# Mutating a nanobody against pea TIC 22

The target is chloroplastic protein TIC 22 from Pisum sativum: ATLTPNHVAKSLAGTSVYTVSNSDNEFVLMSDAEGAKSIGLLCFRQEDAEAFLAQVRSRKKEFRGGAKVVPITLDQVYMLKVEGIAFRFLPDPVQIKNALELRAANRGSFDGVPVFQSDLLVVKKKNKRYCPVYFSKEDLEYELSKVSRSSKGVGVSQHIMVGSFEDVLKKMELSEKSSGWEDLVFIPPGKKHSQHMQEVIA

The starting nanobody, numbered sequentially along its chain, is: EVQLVESGGGLVQPGGSLTLSCAASGFTFSSYVMAWYRQAPGKKRELVAAITSQGLAAYMDSVKGRFTISRDNAKNSVYLQMNSLRAEDTAVYYCARFGGEGGSVGSWGQGTLVTVSS

Modelled complex:
Amino acid sequence: ATLTPNHVAKSLAGTSVYTVSNSDNEFVLMSDAEGAKSIGLLCFRQEDAEAFLAQVRSRKKEFRGGAKVVPITLDQVYMLKVEGIAFRFLPDPVQIKNALELRAANRGSFDGVPVFQSDLLVVKKKNKRYCPVYFSKEDLEYELSKVSRSSKGVGVSQHIMVGSFEDVLKKMELSEKSSGWEDLVFIPPGKKHSQHMQEVIA
Amino acid sequence: EVQLVESGGGLVQPGGSLTLSCAASGFTFSSYVMAWYRQAPGKKRELVAAITSQGLAAYMDSVKGRFTISRDNAKNSVYLQMNSLRAEDTAVYYCARFGGEGGSVGSWGQGTLVTVSS
């Protein structure tokens, strides 16, 4: 049996993204590249959603009077996605730069939302192990500096692995049984993993 | 214990309107995505509309422009205003809270029947 949508959603609790609503509090949707499907835009930075709002207002009169930026948490996004609502993420450009640097290649682009992980970090709570996955490389580096001191001071920035949030979600959805994918927890930007675990697992 | 109680269903002529209500209790209502689903005879239950904790709404294409979901967090209530009703809208309508055991929906109401017939 694969992981349930509720399990995946719980792993995402606490992380906010930003979108634009119209005056009727509906998601502002845009066409995909092929023009066949309506897609909601979700920005990891509030200012990017505000820029999108300004662009929408300049092109569509119906949005001038009541359109606004609205936050939504990733667990709610995930549940809407499971029910068929399509979304596209606009990642934090700092984290895109971090992802490209880790791949040791500035020749390409990074597709998707970067996430960062280290096999040196495991969080235990209530005799259960969790593998933290970060949206911010800087937050992961902070936690690694604490472990490196405890582990005889070995520098470990090279132990940071980068992946795409979209790929990780797809793998979680396809995972079965005791695959280990059920142990992931996503850490919001600006939060220590131990504090986050107390807030969501308690 | 989570409770969701729907009301407002009934018989209505094509082109008519109805307002469905759902009273919620037993959880922190303002923190959850709430939704209306419907199930026509012999069909699978399907999402009609959802509303986030911040009031952001999404609709299935066939009801967009005709139906409006809203919530009142002070009253722990979610509503579905249905206008320009068609025979195809005939179904049992369920209030739902996202987050739960299987799939995205964690809790259901008992349902309220809407019949659109001349």

All structures and outcomes here are computed predictions, not measurements.

## Trial 1: A57T

Problem: The starting nanobody is the first baseline. What does threonine at its CDR2 position 57 do?

Solution: The design ranks lower, so the baseline stands. T57 keeps the main-chain hydrogen bonds to target N25 and F27 and adds a bond to N25's backbone. However, binder L56 trades target S21 and E26 for V70, which may offset the gain.

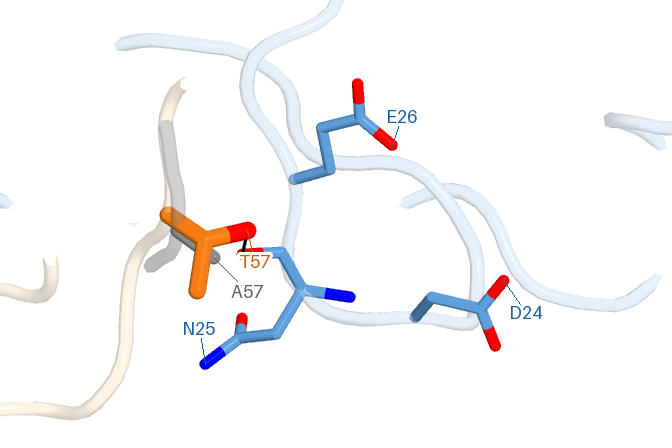
A57T, with the old side chain gray, the new one orange, and target D24, N25 and E26 blue. Each close-up shows one of several predicted models, with close polar atoms joined by dashes; the text counts only contacts that most of the models share.

## Trial 2: A58V/G100S/S104Y

Problem: How do larger side chains in CDR2 and CDR3 fare together?

Solution: They are inferior by the score and are dropped. V58 meets target F27 and I85 as alanine does, S100 hydrogen-bonds to target D75, and Y104 lies against target M79. Binder S53 loses its backbone bond to target Q76, a possible cost, but no single mutation can be blamed.

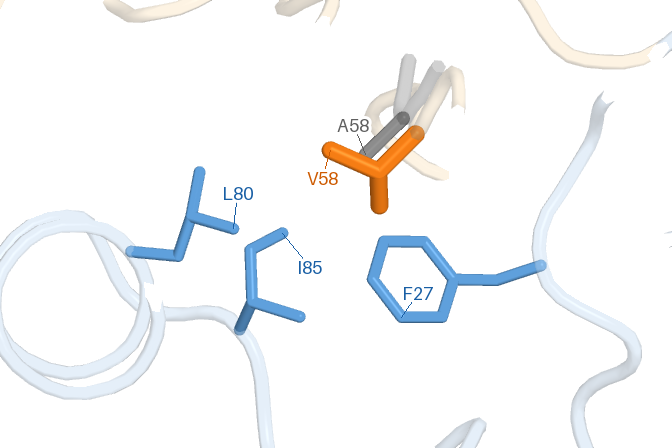
A58V with target F27, L80 and I85.

## Trial 3: S31W

Problem: What happens with tryptophan at CDR1 position 31?

Solution: The ranking hardly moves, and serine stays. Both residues only graze target Q76, so the large ring apparently finds little surface to bury.

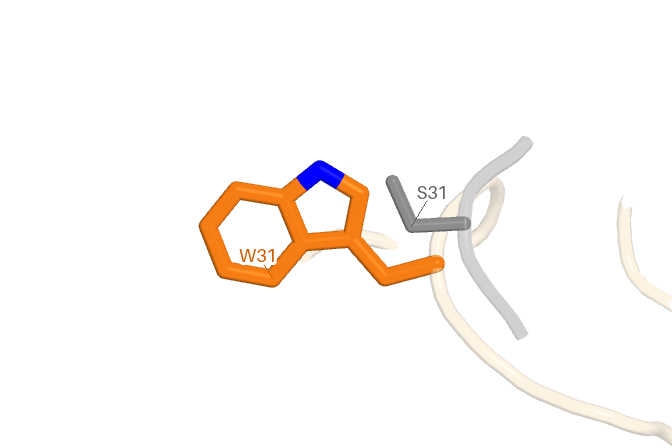
S31W, with no target residue near enough to draw.

## Trial 4: V33E

Problem: What follows when a CDR1 valine becomes glutamate?

Solution: The mutation is expected to reduce affinity greatly and is rejected. V33 rests against target Q76, whereas the mutant cannot be placed reliably on the target. Burying a charge may be costly, but there are no dependable new contacts to confirm this.

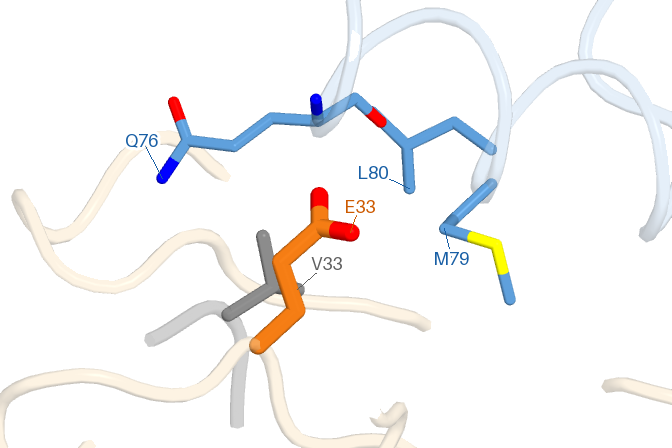
V33E with target Q76, M79 and L80.

## Trial 5: G55S

Problem: Does a small side chain at CDR2 position 55 matter?

Solution: The design ranks slightly higher and becomes the baseline. Glycine and serine both just brush target N25, so the contacts leave this small gain unexplained.

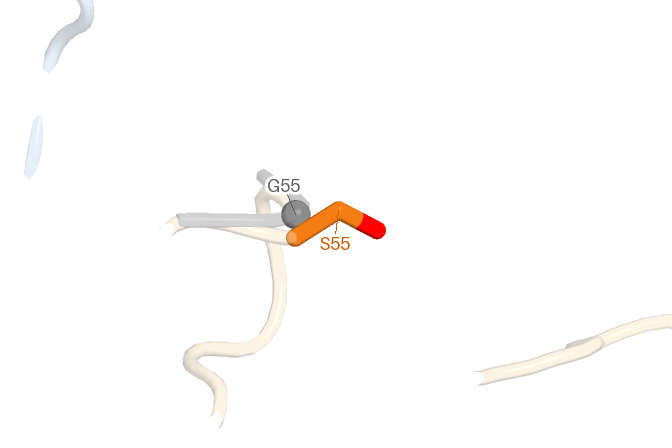
G55S, with no target residue within drawing range.

## Trial 6: S31D/A58I

Problem: How does aspartate in CDR1 combine with isoleucine in CDR2?

Solution: The pair is expected to enhance affinity and is carried forward. D31, like serine, scarcely reaches target Q76. In the baseline, A58 contacts target F27, while I58 also reaches L80 and I85. Fuller coverage of this hydrophobic patch is a plausible cause, although neither mutation is tested alone.

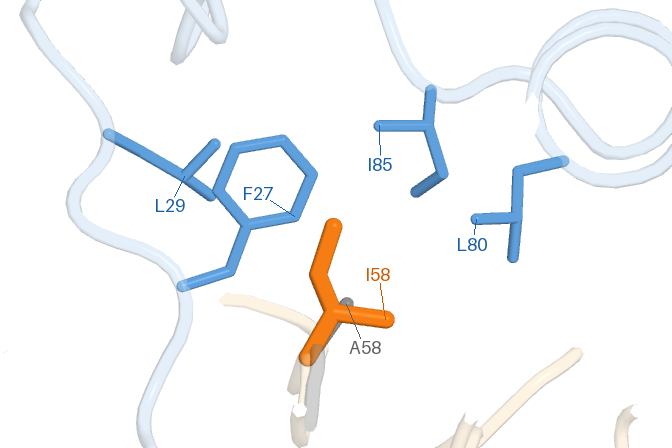
A58I with target F27, L29, L80 and I85.

## Trial 7: S55G/A57T/F98L

Problem: What results from restoring binder G55, revisiting T57 and putting leucine at CDR3 position 98?

Solution: The combination is slightly superior by the score and becomes the baseline. Position 55 remains marginal to target N25, and T57 again adds a bond to that residue's backbone. L98 only skims target M79, L80 and E83, which phenylalanine contacts closely, and binder S104 loses its bond to E83. These contacts do not clearly explain the gain. Since A57T alone ranks lower in trial 1, context may matter.

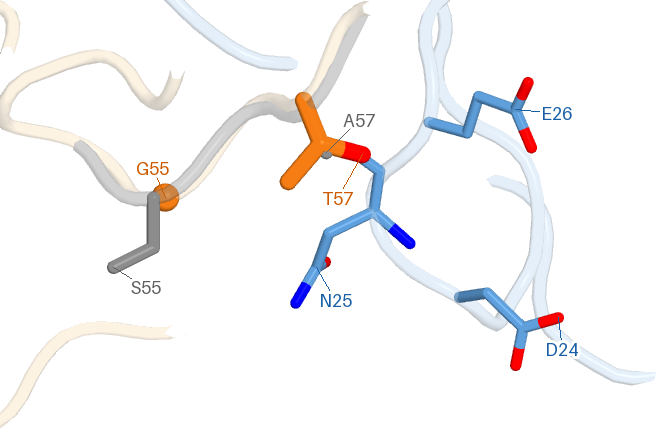
A57T and S55G with target D24, N25 and E26.

## Trial 8: E101L

Problem: What is the effect of exchanging a CDR3 glutamate for leucine?

Solution: The design ranks higher and is the new baseline. E101's salt bridge to target K10 gives way to leucine packing against target P5 and E173, and the nanobody repositions. Binder Y32 now hydrogen-bonds to target N6, and binder Y32 and V33 both meet target M79. Binder Y37 and Q54 release target E83 and P71, respectively. The new nonpolar contact plausibly outweighs the salt bridge, whose charges can also be satisfied by water.

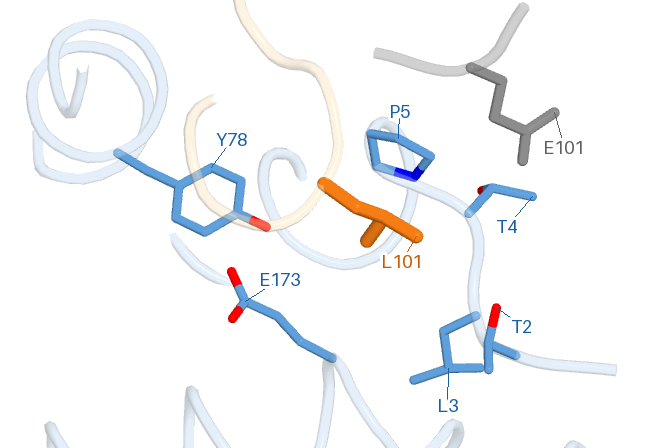
E101L, with the old binder laid onto the new pose, beside target T2, L3, T4, P5, Y78 and E173.

## Trial 9: V33G

Problem: What if binder position 33 has no side chain?

Solution: The result is inferior by the score, so valine stays. Glycine makes a backbone hydrogen bond to target Q76 but gives up valine's packing against Q76, M79 and L80. The nanobody moves, and its Y32 leaves target N6 and M79, suggesting that valine helps hold the baseline's orientation.

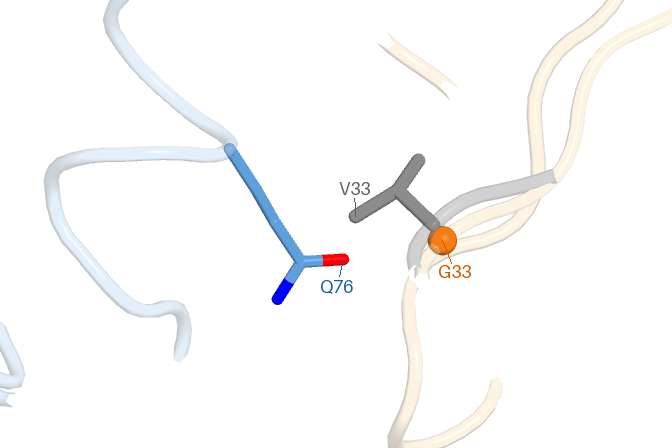
V33G near target Q76, with the old binder superimposed on the new pose.

## Trial 10: L101G

Problem: How does glycine fare at binder position 101?

Solution: It is expected to reduce affinity and is discarded. A backbone bond to target N6 replaces the packing against P5 and E173. As the binder shifts, its Y37 regains target E83 while its Y32 loses target N6 and M79. This partly reverses trial 8, consistent with leucine acting as an anchor.

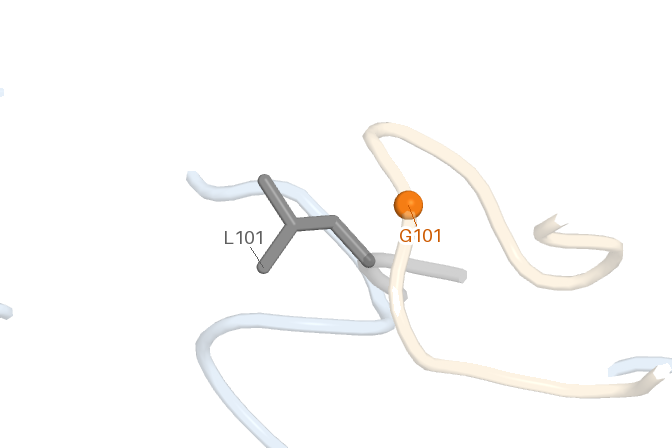
L101G, with the old binder overlaid on the new pose and no target residue close enough to show.

## Trial 11: L56H

Problem: How does histidine compare with leucine at CDR2 position 56?

Solution: They rank about equally, and leucine is retained. Histidine preserves contact with target N25, F27 and V70 but loses I72. Gains elsewhere, including binder I58 against target L29, may compensate.

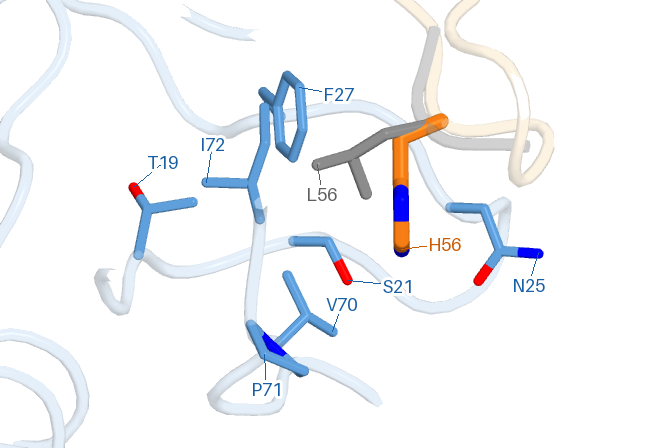
L56H with target T19, S21, N25, F27, V70, P71 and I72.

## Trial 12: G102N

Problem: What does asparagine do at CDR3 position 102?

Solution: Predicted affinity is essentially unchanged, and the baseline stands. A glancing contact with target E173 becomes a backbone hydrogen bond, but binder K44 loses its salt bridge to target E83. These changes may cancel.

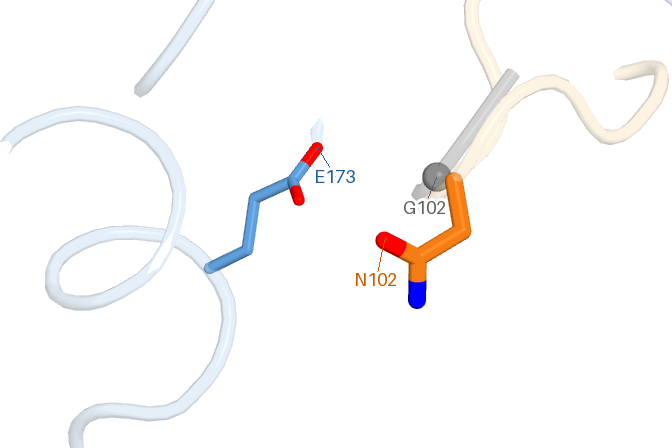
G102N beside target E173.

## Trial 13: L101K

Problem: What happens with a positive charge at binder position 101?

Solution: The design ranks lower, and leucine remains. Lysine forms no salt bridge with target E173. It loses leucine's contacts there and at P5, and only grazes target N6. The binder reorients, pulling its Y32 and V33 off target M79. The site appears to reward nonpolar bulk over charge.

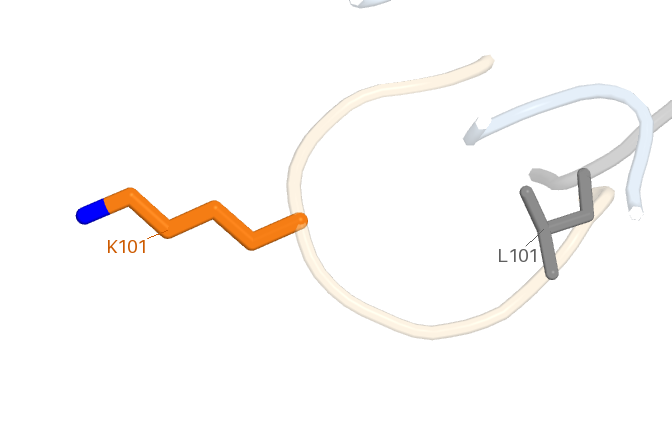
L101K, with the old binder laid onto the new pose and no target residue in drawing range.

## Trial 14: D31H

Problem: Does replacing the binder's aspartate at position 31 with histidine matter?

Solution: The designs are comparable by the score, so D31 stays. Both residues bond to target Q76 through their backbone, which may explain the tolerance. Some contacts elsewhere lapse, including binder L101 with target E173, at no evident cost.

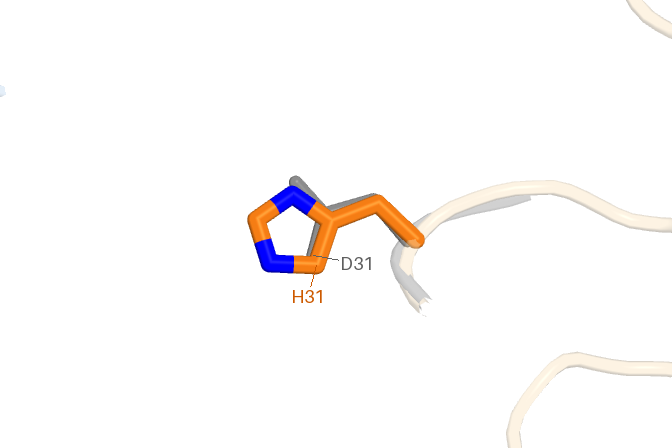
D31H, with no target residue near enough to appear.

## Trial 15: S53N

Problem: What comes of a longer polar side chain at CDR2 position 53?

Solution: The ranking stays about level, and serine is kept. Asparagine retains the backbone bond to target Q76 and replaces serine's side-chain hydrogen bond with packing against the same residue, apparently an even exchange.

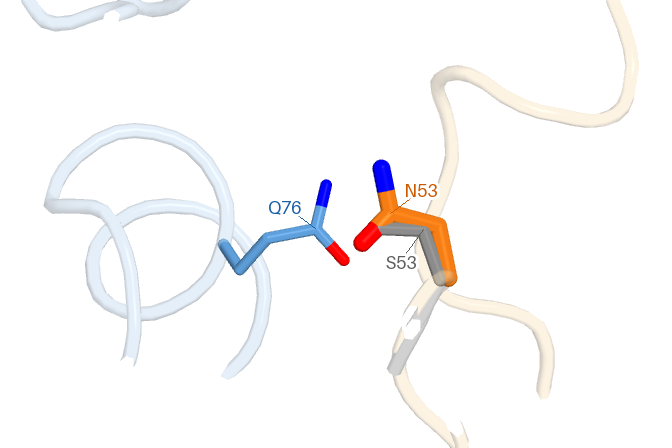
S53N beside target Q76.

## Trial 16: V33I

Problem: What does one extra carbon do at binder position 33?

Solution: The design ranks far lower and is rejected. Isoleucine still contacts target Q76 and L80 but loses M79. The nanobody is displaced, separating its D31 from target Q76 and its Y32 from target N6 and M79. With glycine and glutamate also unfavorable, the site seems to require both valine's size and its nonpolar character.

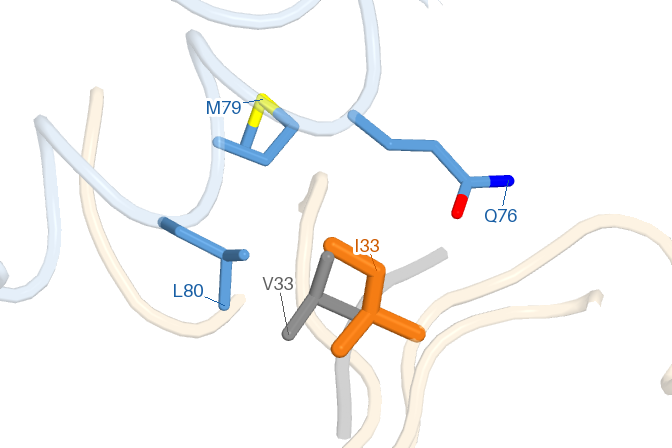
V33I with target Q76, M79 and L80.

## Trial 17: L101Y

Problem: How does an aromatic ring fare at binder position 101?

Solution: Expected affinity is about the same, so leucine stays. Tyrosine keeps the contact with target P5 and exchanges E173 for T4. Unlike glutamate, glycine and lysine, both leucine and tyrosine cover P5, which suggests that this is the contact that matters.

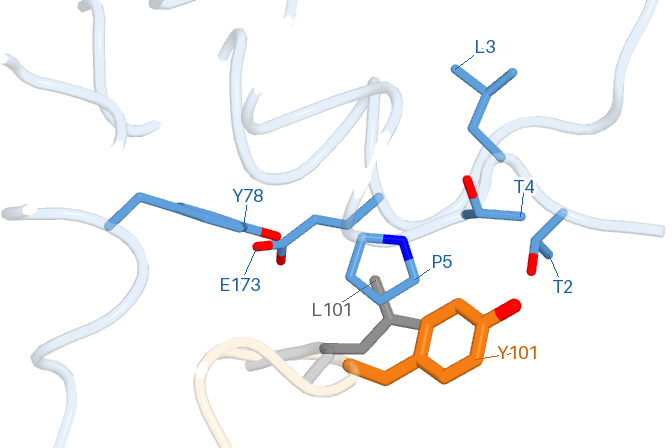
L101Y with target T2, L3, T4, P5, Y78 and E173.

## S31D/A57T/A58I/F98L/E101L

The best design overall carries these mutations and ranks far higher than the start, with a confidently predicted interface: EVQLVESGGGLVQPGGSLTLSCAASGFTFSDYVMAWYRQAPGKKRELVAAITSQGLTIYMDSVKGRFTISRDNAKNSVYLQMNSLRAEDTAVYYCARLGGLGGSVGSWGQGTLVTVSS

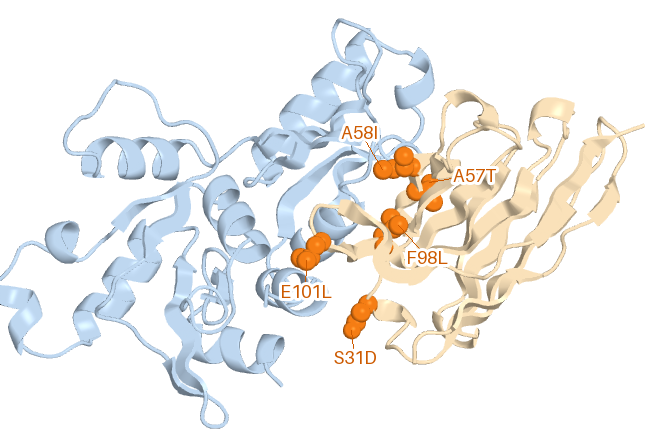
The final complex, with the target pale blue, the binder pale orange, and side chains that differ from the start as orange spheres.

## What this target wants from a binder

The predictions favor well-fitted hydrophobic side chains supported by backbone hydrogen bonds. In CDR1, they prefer valine at 33 against target Q76, M79 and L80, with binder Y32 reaching target N6 and M79. In CDR3, they favor leucine or tyrosine at 101 against target P5, while binder L98 ends up against target M79 and V82.

In CDR2, the backbone at 57 pairs with target N25 and F27. Beside it, leucine or histidine at 56 covers target F27 and V70, and isoleucine at 58 covers target F27, L80 and I85. The support for binder D31, T57, I58 and L98 comes only from combined mutations.

The substitutions tried singly at binder positions 31, 53 and 102 make little difference, and an added hydrogen bond is no guarantee of a higher rank. The predictions disfavor shrinking, enlarging or charging binder position 33, and placing glycine or a charged residue at 101.